# Fitting a nanobody to an antibiotic biosynthesis monooxygenase

A tryptophan sits on a helix of our target, an antibiotic biosynthesis monooxygenase from Cytophagales, with glutamates and lysines nearby. The binder is a nanobody, whose three CDR loops face this patch. All structures and binding outcomes here are computed predictions, not measurements.

Target sequence: MSIQVFTVASLEAKEGKLEELKQILVGLAEKTRQEKGNIEYLIIEDPSKPHSLFSIEKWENEEAESKHWKTPHLKDTLAKAEGLLAGEPTMHINKGNLLF

Starting nanobody: QVQLQESGGGLVAAGGSLRLSCAASGNTISNYAMGWYRQAPGKERELVASILSPELTKYADSVKGRFTISRDNAKNTVYLAMASLKPEDTAVYYCAAISRYHFVLGLGGPSKVSYWGQGTQVTVSS

Here is the predicted structure of the unmutated complex.
Amino acid sequence: MSIQVFTVASLEAKEGKLEELKQILVGLAEKTRQEKGNIEYLIIEDPSKPHSLFSIEKWENEEAESKHWKTPHLKDTLAKAEGLLAGEPTMHINKGNLLF
Amino acid sequence: QVQLQESGGGLVAAGGSLRLSCAASGNTISNYAMGWYRQAPGKERELVASILSPELTKYADSVKGRFTISRDNAKNTVYLAMASLKPEDTAVYYCAAISRYHFVLGLGGPSKVSYWGQGTQVTVSS
């Protein structure tokens, strides 16, 4: 049994900035999926929350998830996102065994 | 809501060592970068050390090589090991929870802290 990392992040765009935020997050996802130990990296939108975007992430282990936070593509994305966000992103990180 | 409670402060002679602990409750610290700040009398509260993971730590220049921050997410606890203490290290030390976003962007000012502890006094005598 392996301990995997599951992350959901929520980002809210400033008025008029949603499409730009989508573009930079999709770019982030493309690079992140190439990282060793990334199993899943989805960017989604919820029509009931019109200014919000979400990441749904799965990592092989804690080491892989930790190394992600050191990558240039994450740092660059967060720097670009700073002017696009209405507020602080939220994150929920869970560690556990996949049951199915 | 994260509640933070520091312990381990006290009086110590110059050159001595102390280990601060910060117990978190109400939510897991896994969602945050964690930090230690300090405030000396008449001074602004300043970042001492912060940690996202064992490989991602930051230290104020004045404490590099003497202080070590660590975290134990399973125990929901953060530590500050302080060695080679100087009178200038005398301050109230505060545990803090910081968003991972602010940590990565290098935004460590006190206004960016999400939750504060109550503080613990460290006094270093000459």

Numbering runs sequentially along each chain rather than following an antibody scheme. Each candidate mutates the incumbent, the best nanobody so far, and is compared with it.

## 1. L52K

Q: Leu52 in CDR2 rests against the target's Trp69. What happens with lysine there?

A: Predicted binding is much weaker, and the incumbent stays. No reliable pose emerges, so we can only infer that a charged chain is a poor substitute for leucine beside the indole ring.

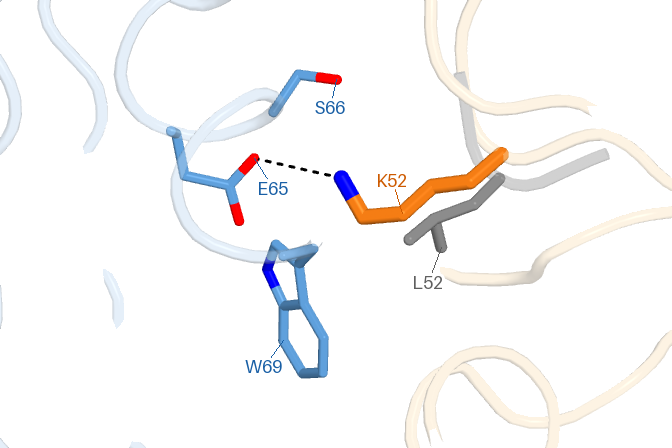
L52K near target Glu65, Ser66 and Trp69, with the old side chain gray, the new one orange and target residues blue. Throughout, dashed lines are the polar contacts of just the one model drawn; the discussion ignores those that don't recur across predictions.

## 2. E55D and H102W

Q: Glu55 in CDR2 lies against target Lys70, and His102 in CDR3 against target Glu88. How do aspartate and tryptophan fare together?

A: The pair is predicted to strengthen binding, and both mutations carry forward. Asp55 forms a salt bridge with Lys70, while Trp102 covers Glu88 and target Pro89. The nanobody's hydrogen bond to Glu88 passes from Ser99 to Ser114. Either mutation, or both, could explain the gain.

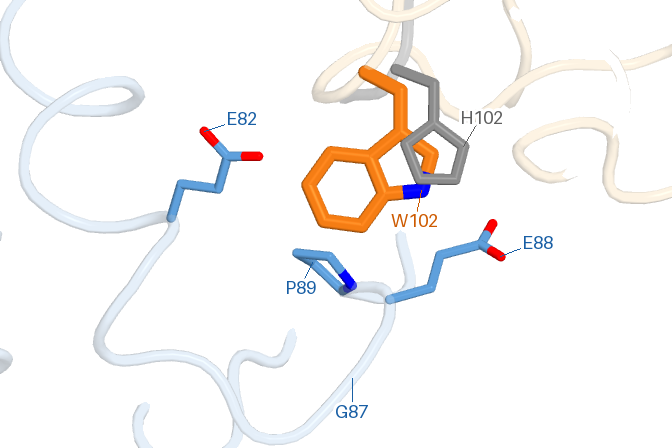
H102W with target Glu82, Gly87, Glu88 and Pro89.

## 3. V104Q

Q: Val104 in CDR3 nestles among target Trp69, Lys75 and Leu78. Can glutamine take its place?

A: This is predicted to be severely damaging, and valine stays. The complex cannot be modelled with confidence. A longer, polar side chain probably fits poorly in this greasy spot.

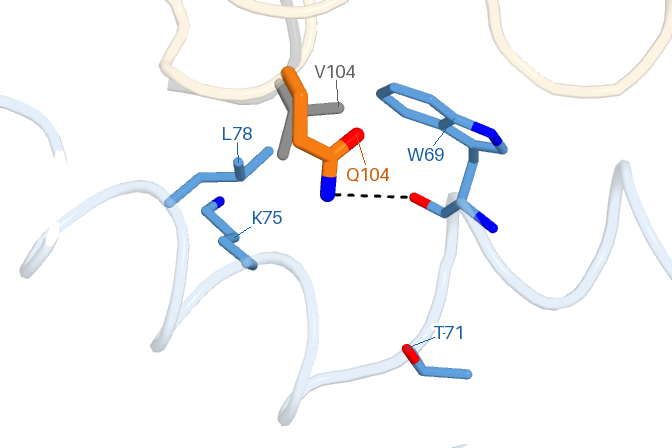
V104Q with target Trp69, Thr71, Lys75 and Leu78.

## 4. S30I

Q: Ser30 in CDR1 only grazes Ile93 and Lys95 on a target strand. What does isoleucine do?

A: Predicted binding is much stronger, making this candidate the incumbent. Ile30 settles against both residues, likely burying nonpolar surface that serine is too small to cover.

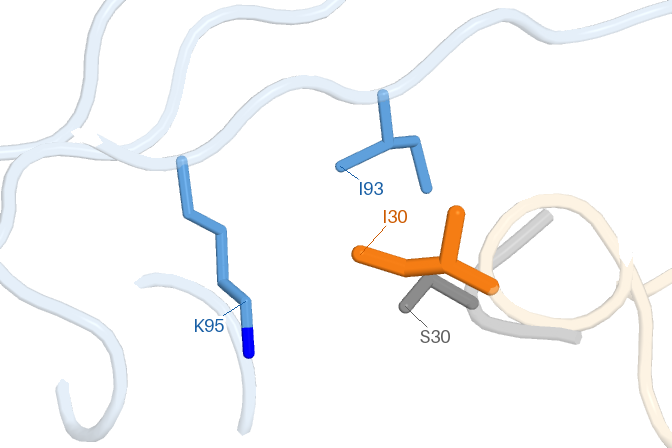
S30I with target Ile93 and Lys95.

## 5. Y101W

Q: Tyr101 in CDR3 contacts target Trp69, Leu78, Pro89 and Met91. What about a larger ring?

A: Tryptophan is predicted to be tolerated, without an advantage, so tyrosine remains. Trp101 reaches target Leu11, Ala81 and Leu85 but leaves Met91. The hollow seems to accept either aromatic.

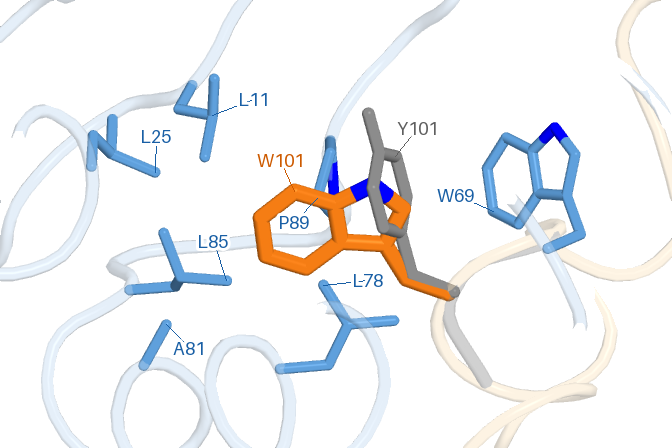
Y101W with target Leu11, Leu25, Trp69, Leu78, Ala81, Leu85 and Pro89.

## 6. L52Y

Q: How does tyrosine compare with the nanobody's Leu52 against target Trp69?

A: It is predicted to weaken binding sharply, and leucine stays. Again there is no trustworthy pose. Since lysine also fares badly, this position probably needs a compact, nonpolar side chain.

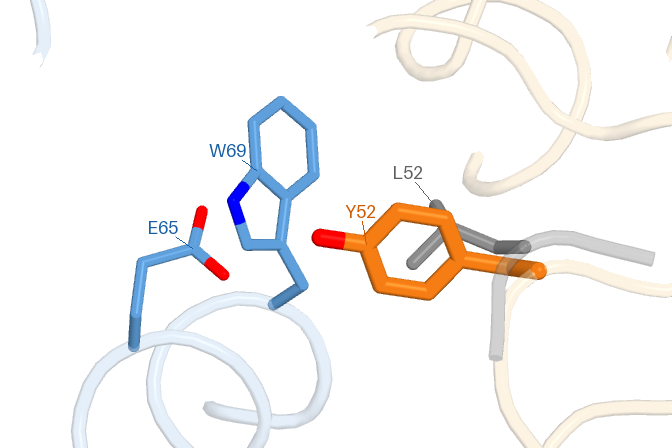
L52Y with target Glu65 and Trp69.

## 7. R100M

Q: Arg100 in CDR3 forms a salt bridge with target Glu65 and lies along Trp69, Met91 and Ile93. What if it becomes methionine?

A: Predicted binding is weaker, so arginine is kept. Met100 preserves the nonpolar contacts but loses the salt bridge, which suggests the charge matters.

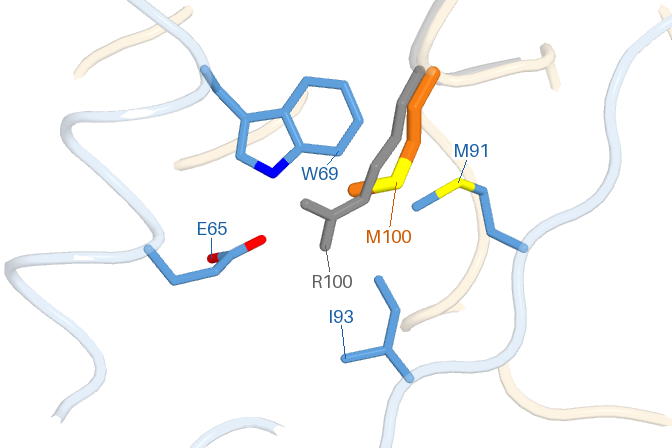
R100M with target Glu65, Trp69, Met91 and Ile93.

## 8. I30Y

Q: The nanobody's Ile30 covers target Ile93 and Lys95. How does tyrosine do?

A: The mutation is predicted to be damaging and is dropped. Tyr30 keeps those contacts, reaches target Glu62 and hydrogen bonds to Glu65. However, nanobody Asn31 slips off target Met91 and His92, and nanobody Tyr101 off Trp69. The ring may displace its neighbors.

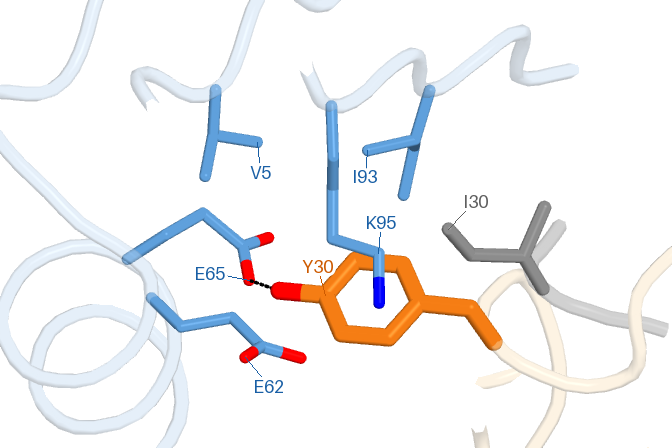
I30Y with target Val5, Glu62, Glu65, Ile93 and Lys95.

## 9. L107Y

Q: Leu107 in CDR3 just brushes target Glu82. What does tyrosine change?

A: Predicted binding is about the same, and the incumbent stays. Tyr107 leans on Glu82 and hydrogen bonds to it, while other CDR3 contacts shuffle. An exposed hydrogen bond may gain little over bonding to water.

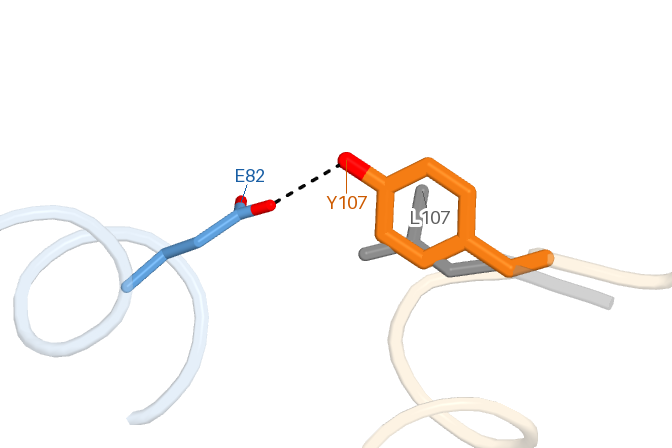
L107Y with target Glu82.

## 10. I30P

Q: What happens if proline replaces the nanobody's Ile30 against target Ile93 and Lys95?

A: Proline is predicted to weaken binding, so isoleucine remains. Pro30 loses Lys95 and hardly meets Ile93, probably because its ring lacks the reach.

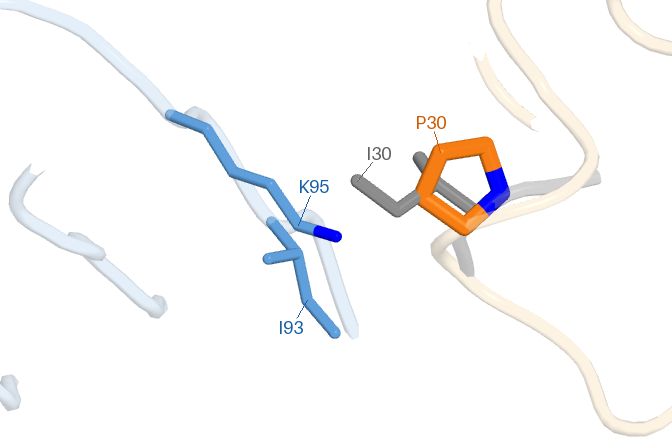
I30P with target Ile93 and Lys95.

## 11. N31L and D55N

Q: Asn31 in CDR1 touches target Met91 and His92 and hydrogen bonds to the Ile93 backbone. Asp55 in CDR2 pairs with target Lys70. What do leucine and asparagine do, respectively?

A: Predicted binding is far weaker, and neither is kept. Leu31 stays against the strand without the hydrogen bond, while Asn55 gives up the salt bridge. Both losses are plausible causes, and this candidate cannot separate them.

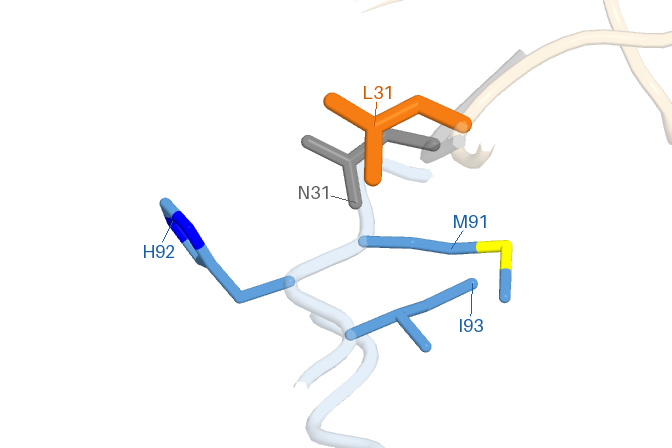
N31L with target Met91, His92 and Ile93.

## 12. L107H

Q: The nanobody's Leu107 makes only glancing contact with target Glu82. How does histidine compare?

A: It is predicted to be tolerated but no better, leaving the incumbent in place. Like tyrosine, His107 touches Glu82 and hydrogen bonds to it. Contacts lost elsewhere may offset any benefit.

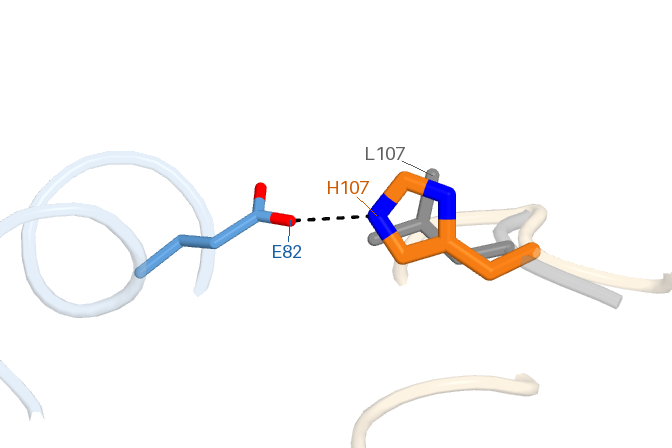
L107H with target Glu82.

## 13. N31W

Q: The nanobody's Asn31 sits by target Met91 and His92, bonded to the Ile93 backbone. What about tryptophan?

A: The swap is predicted to weaken binding, and asparagine stays. Trp31 keeps both the strand contacts and a backbone hydrogen bond, so the contacts do not explain the loss.

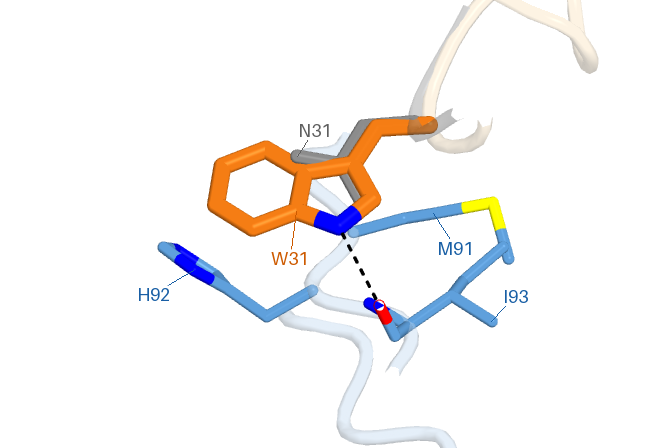
N31W with target Met91, His92 and Ile93.

## 14. S53D

Q: Ser53 in CDR2 only skims target Ser66 in the incumbent. What does aspartate do?

A: Predicted binding is essentially unchanged, so serine remains. Asp53 hydrogen bonds to Ser66, perhaps gaining no more than it pays to shed water.

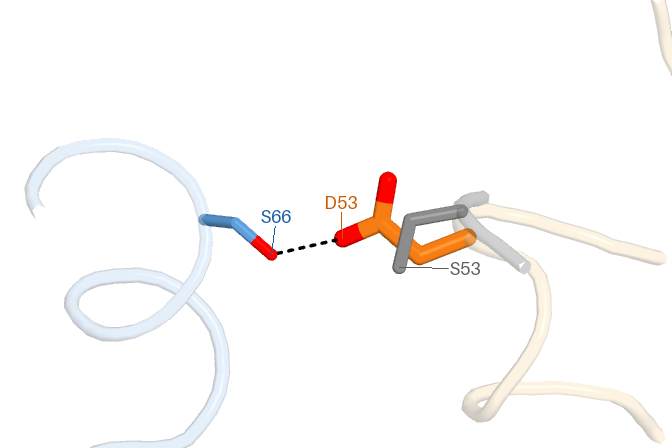
S53D with target Ser66.

## 15. L105H

Q: Leu105 in CDR3 lies along target Leu78, Ala79 and Glu82. How does histidine fare on this helix?

A: It is predicted to be damaging and is discarded. His105 hydrogen bonds to Glu82 but loses Ala79. A polar ring likely covers this nonpolar stretch less well.

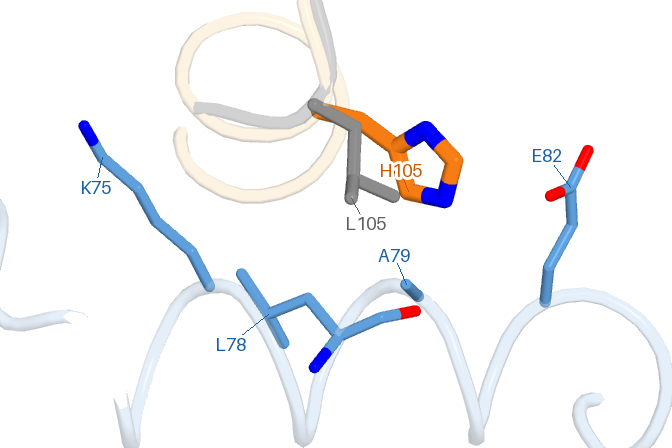
L105H with target Lys75, Leu78, Ala79 and Glu82.

## 16. Y32V

Q: Tyr32 in CDR1 has only slight contact with target Glu88. What happens with valine?

A: Predicted binding is weaker, so tyrosine stays. Val32 has no consistent target contact, and nanobody Trp102 leaves target Pro89. The tyrosine may help by supporting CDR3.

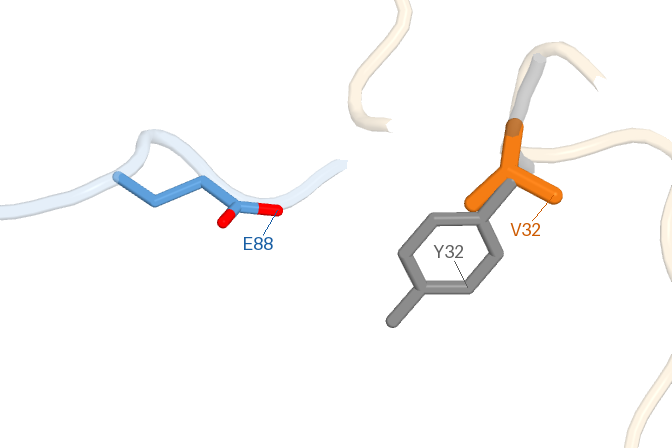
Y32V with target Glu88.

## 17. L107K

Q: The nanobody's Leu107 scarcely reaches target Glu82. What does lysine do?

A: Lysine is predicted to be advantageous, and this candidate becomes the incumbent. Lys107 forms a salt bridge with Glu82. Nanobody Tyr101 shifts from target Trp69 and Met91 toward Leu85 and Glu88, and hydrogen bonds to the Glu82 backbone. Since tyrosine and histidine at position 107 bring no gain, the full positive charge is the likely difference.

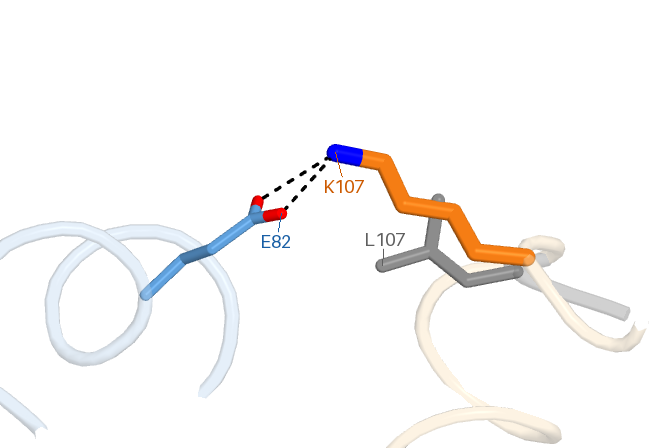
L107K with target Glu82.

## What this target wants

The best design carries S30I, E55D, H102W and L107K. Its interface is modelled with confidence, and its predicted binding is much stronger than that of the starting nanobody.

Final nanobody: QVQLQESGGGLVAAGGSLRLSCAASGNTIINYAMGWYRQAPGKERELVASILSPDLTKYADSVKGRFTISRDNAKNTVYLAMASLKPEDTAVYYCAAISRYWFVLGKGGPSKVSYWGQGTQVTVSS

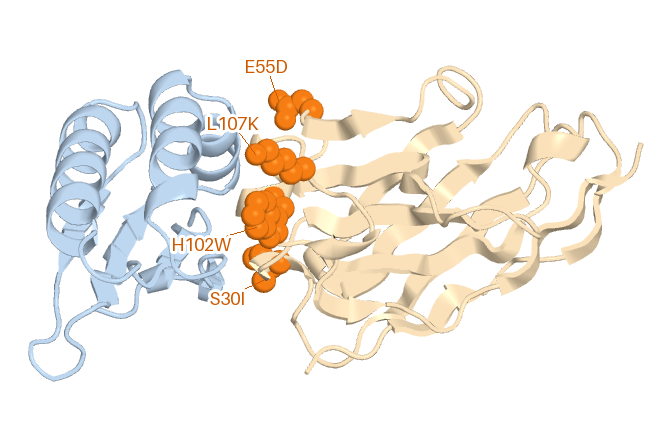
The final complex, with the target pale blue, the nanobody pale orange and side chains that differ from the start as orange spheres.

The predictions favor well-fitted nonpolar side chains on the target's greasy surfaces. In the nanobody, that means Leu52 and Val104 against target Trp69, Leu105 along the helix at Leu78 and Ala79, and Ile30 over Ile93 and Lys95. Nanobody position 101 takes either tyrosine or tryptophan.

Around this core, they favor complementary charges: nanobody Arg100 for target Glu65, and Lys107 for target Glu82. Asp55 facing target Lys70 and Trp102 over target Glu88 are also worth keeping, though neither is tested alone. So are the nanobody's Asn31, which bonds to the target's strand, and Tyr32, despite its slight contact.

The predictions argue against lysine or tyrosine at nanobody position 52, polar replacements at 104 and 105, tyrosine or proline at 30, tryptophan at 31, and removing the charge at 100. An added hydrogen bond is not enough in itself: those from Asp53, Tyr107 and His107 leave predicted binding about where it was.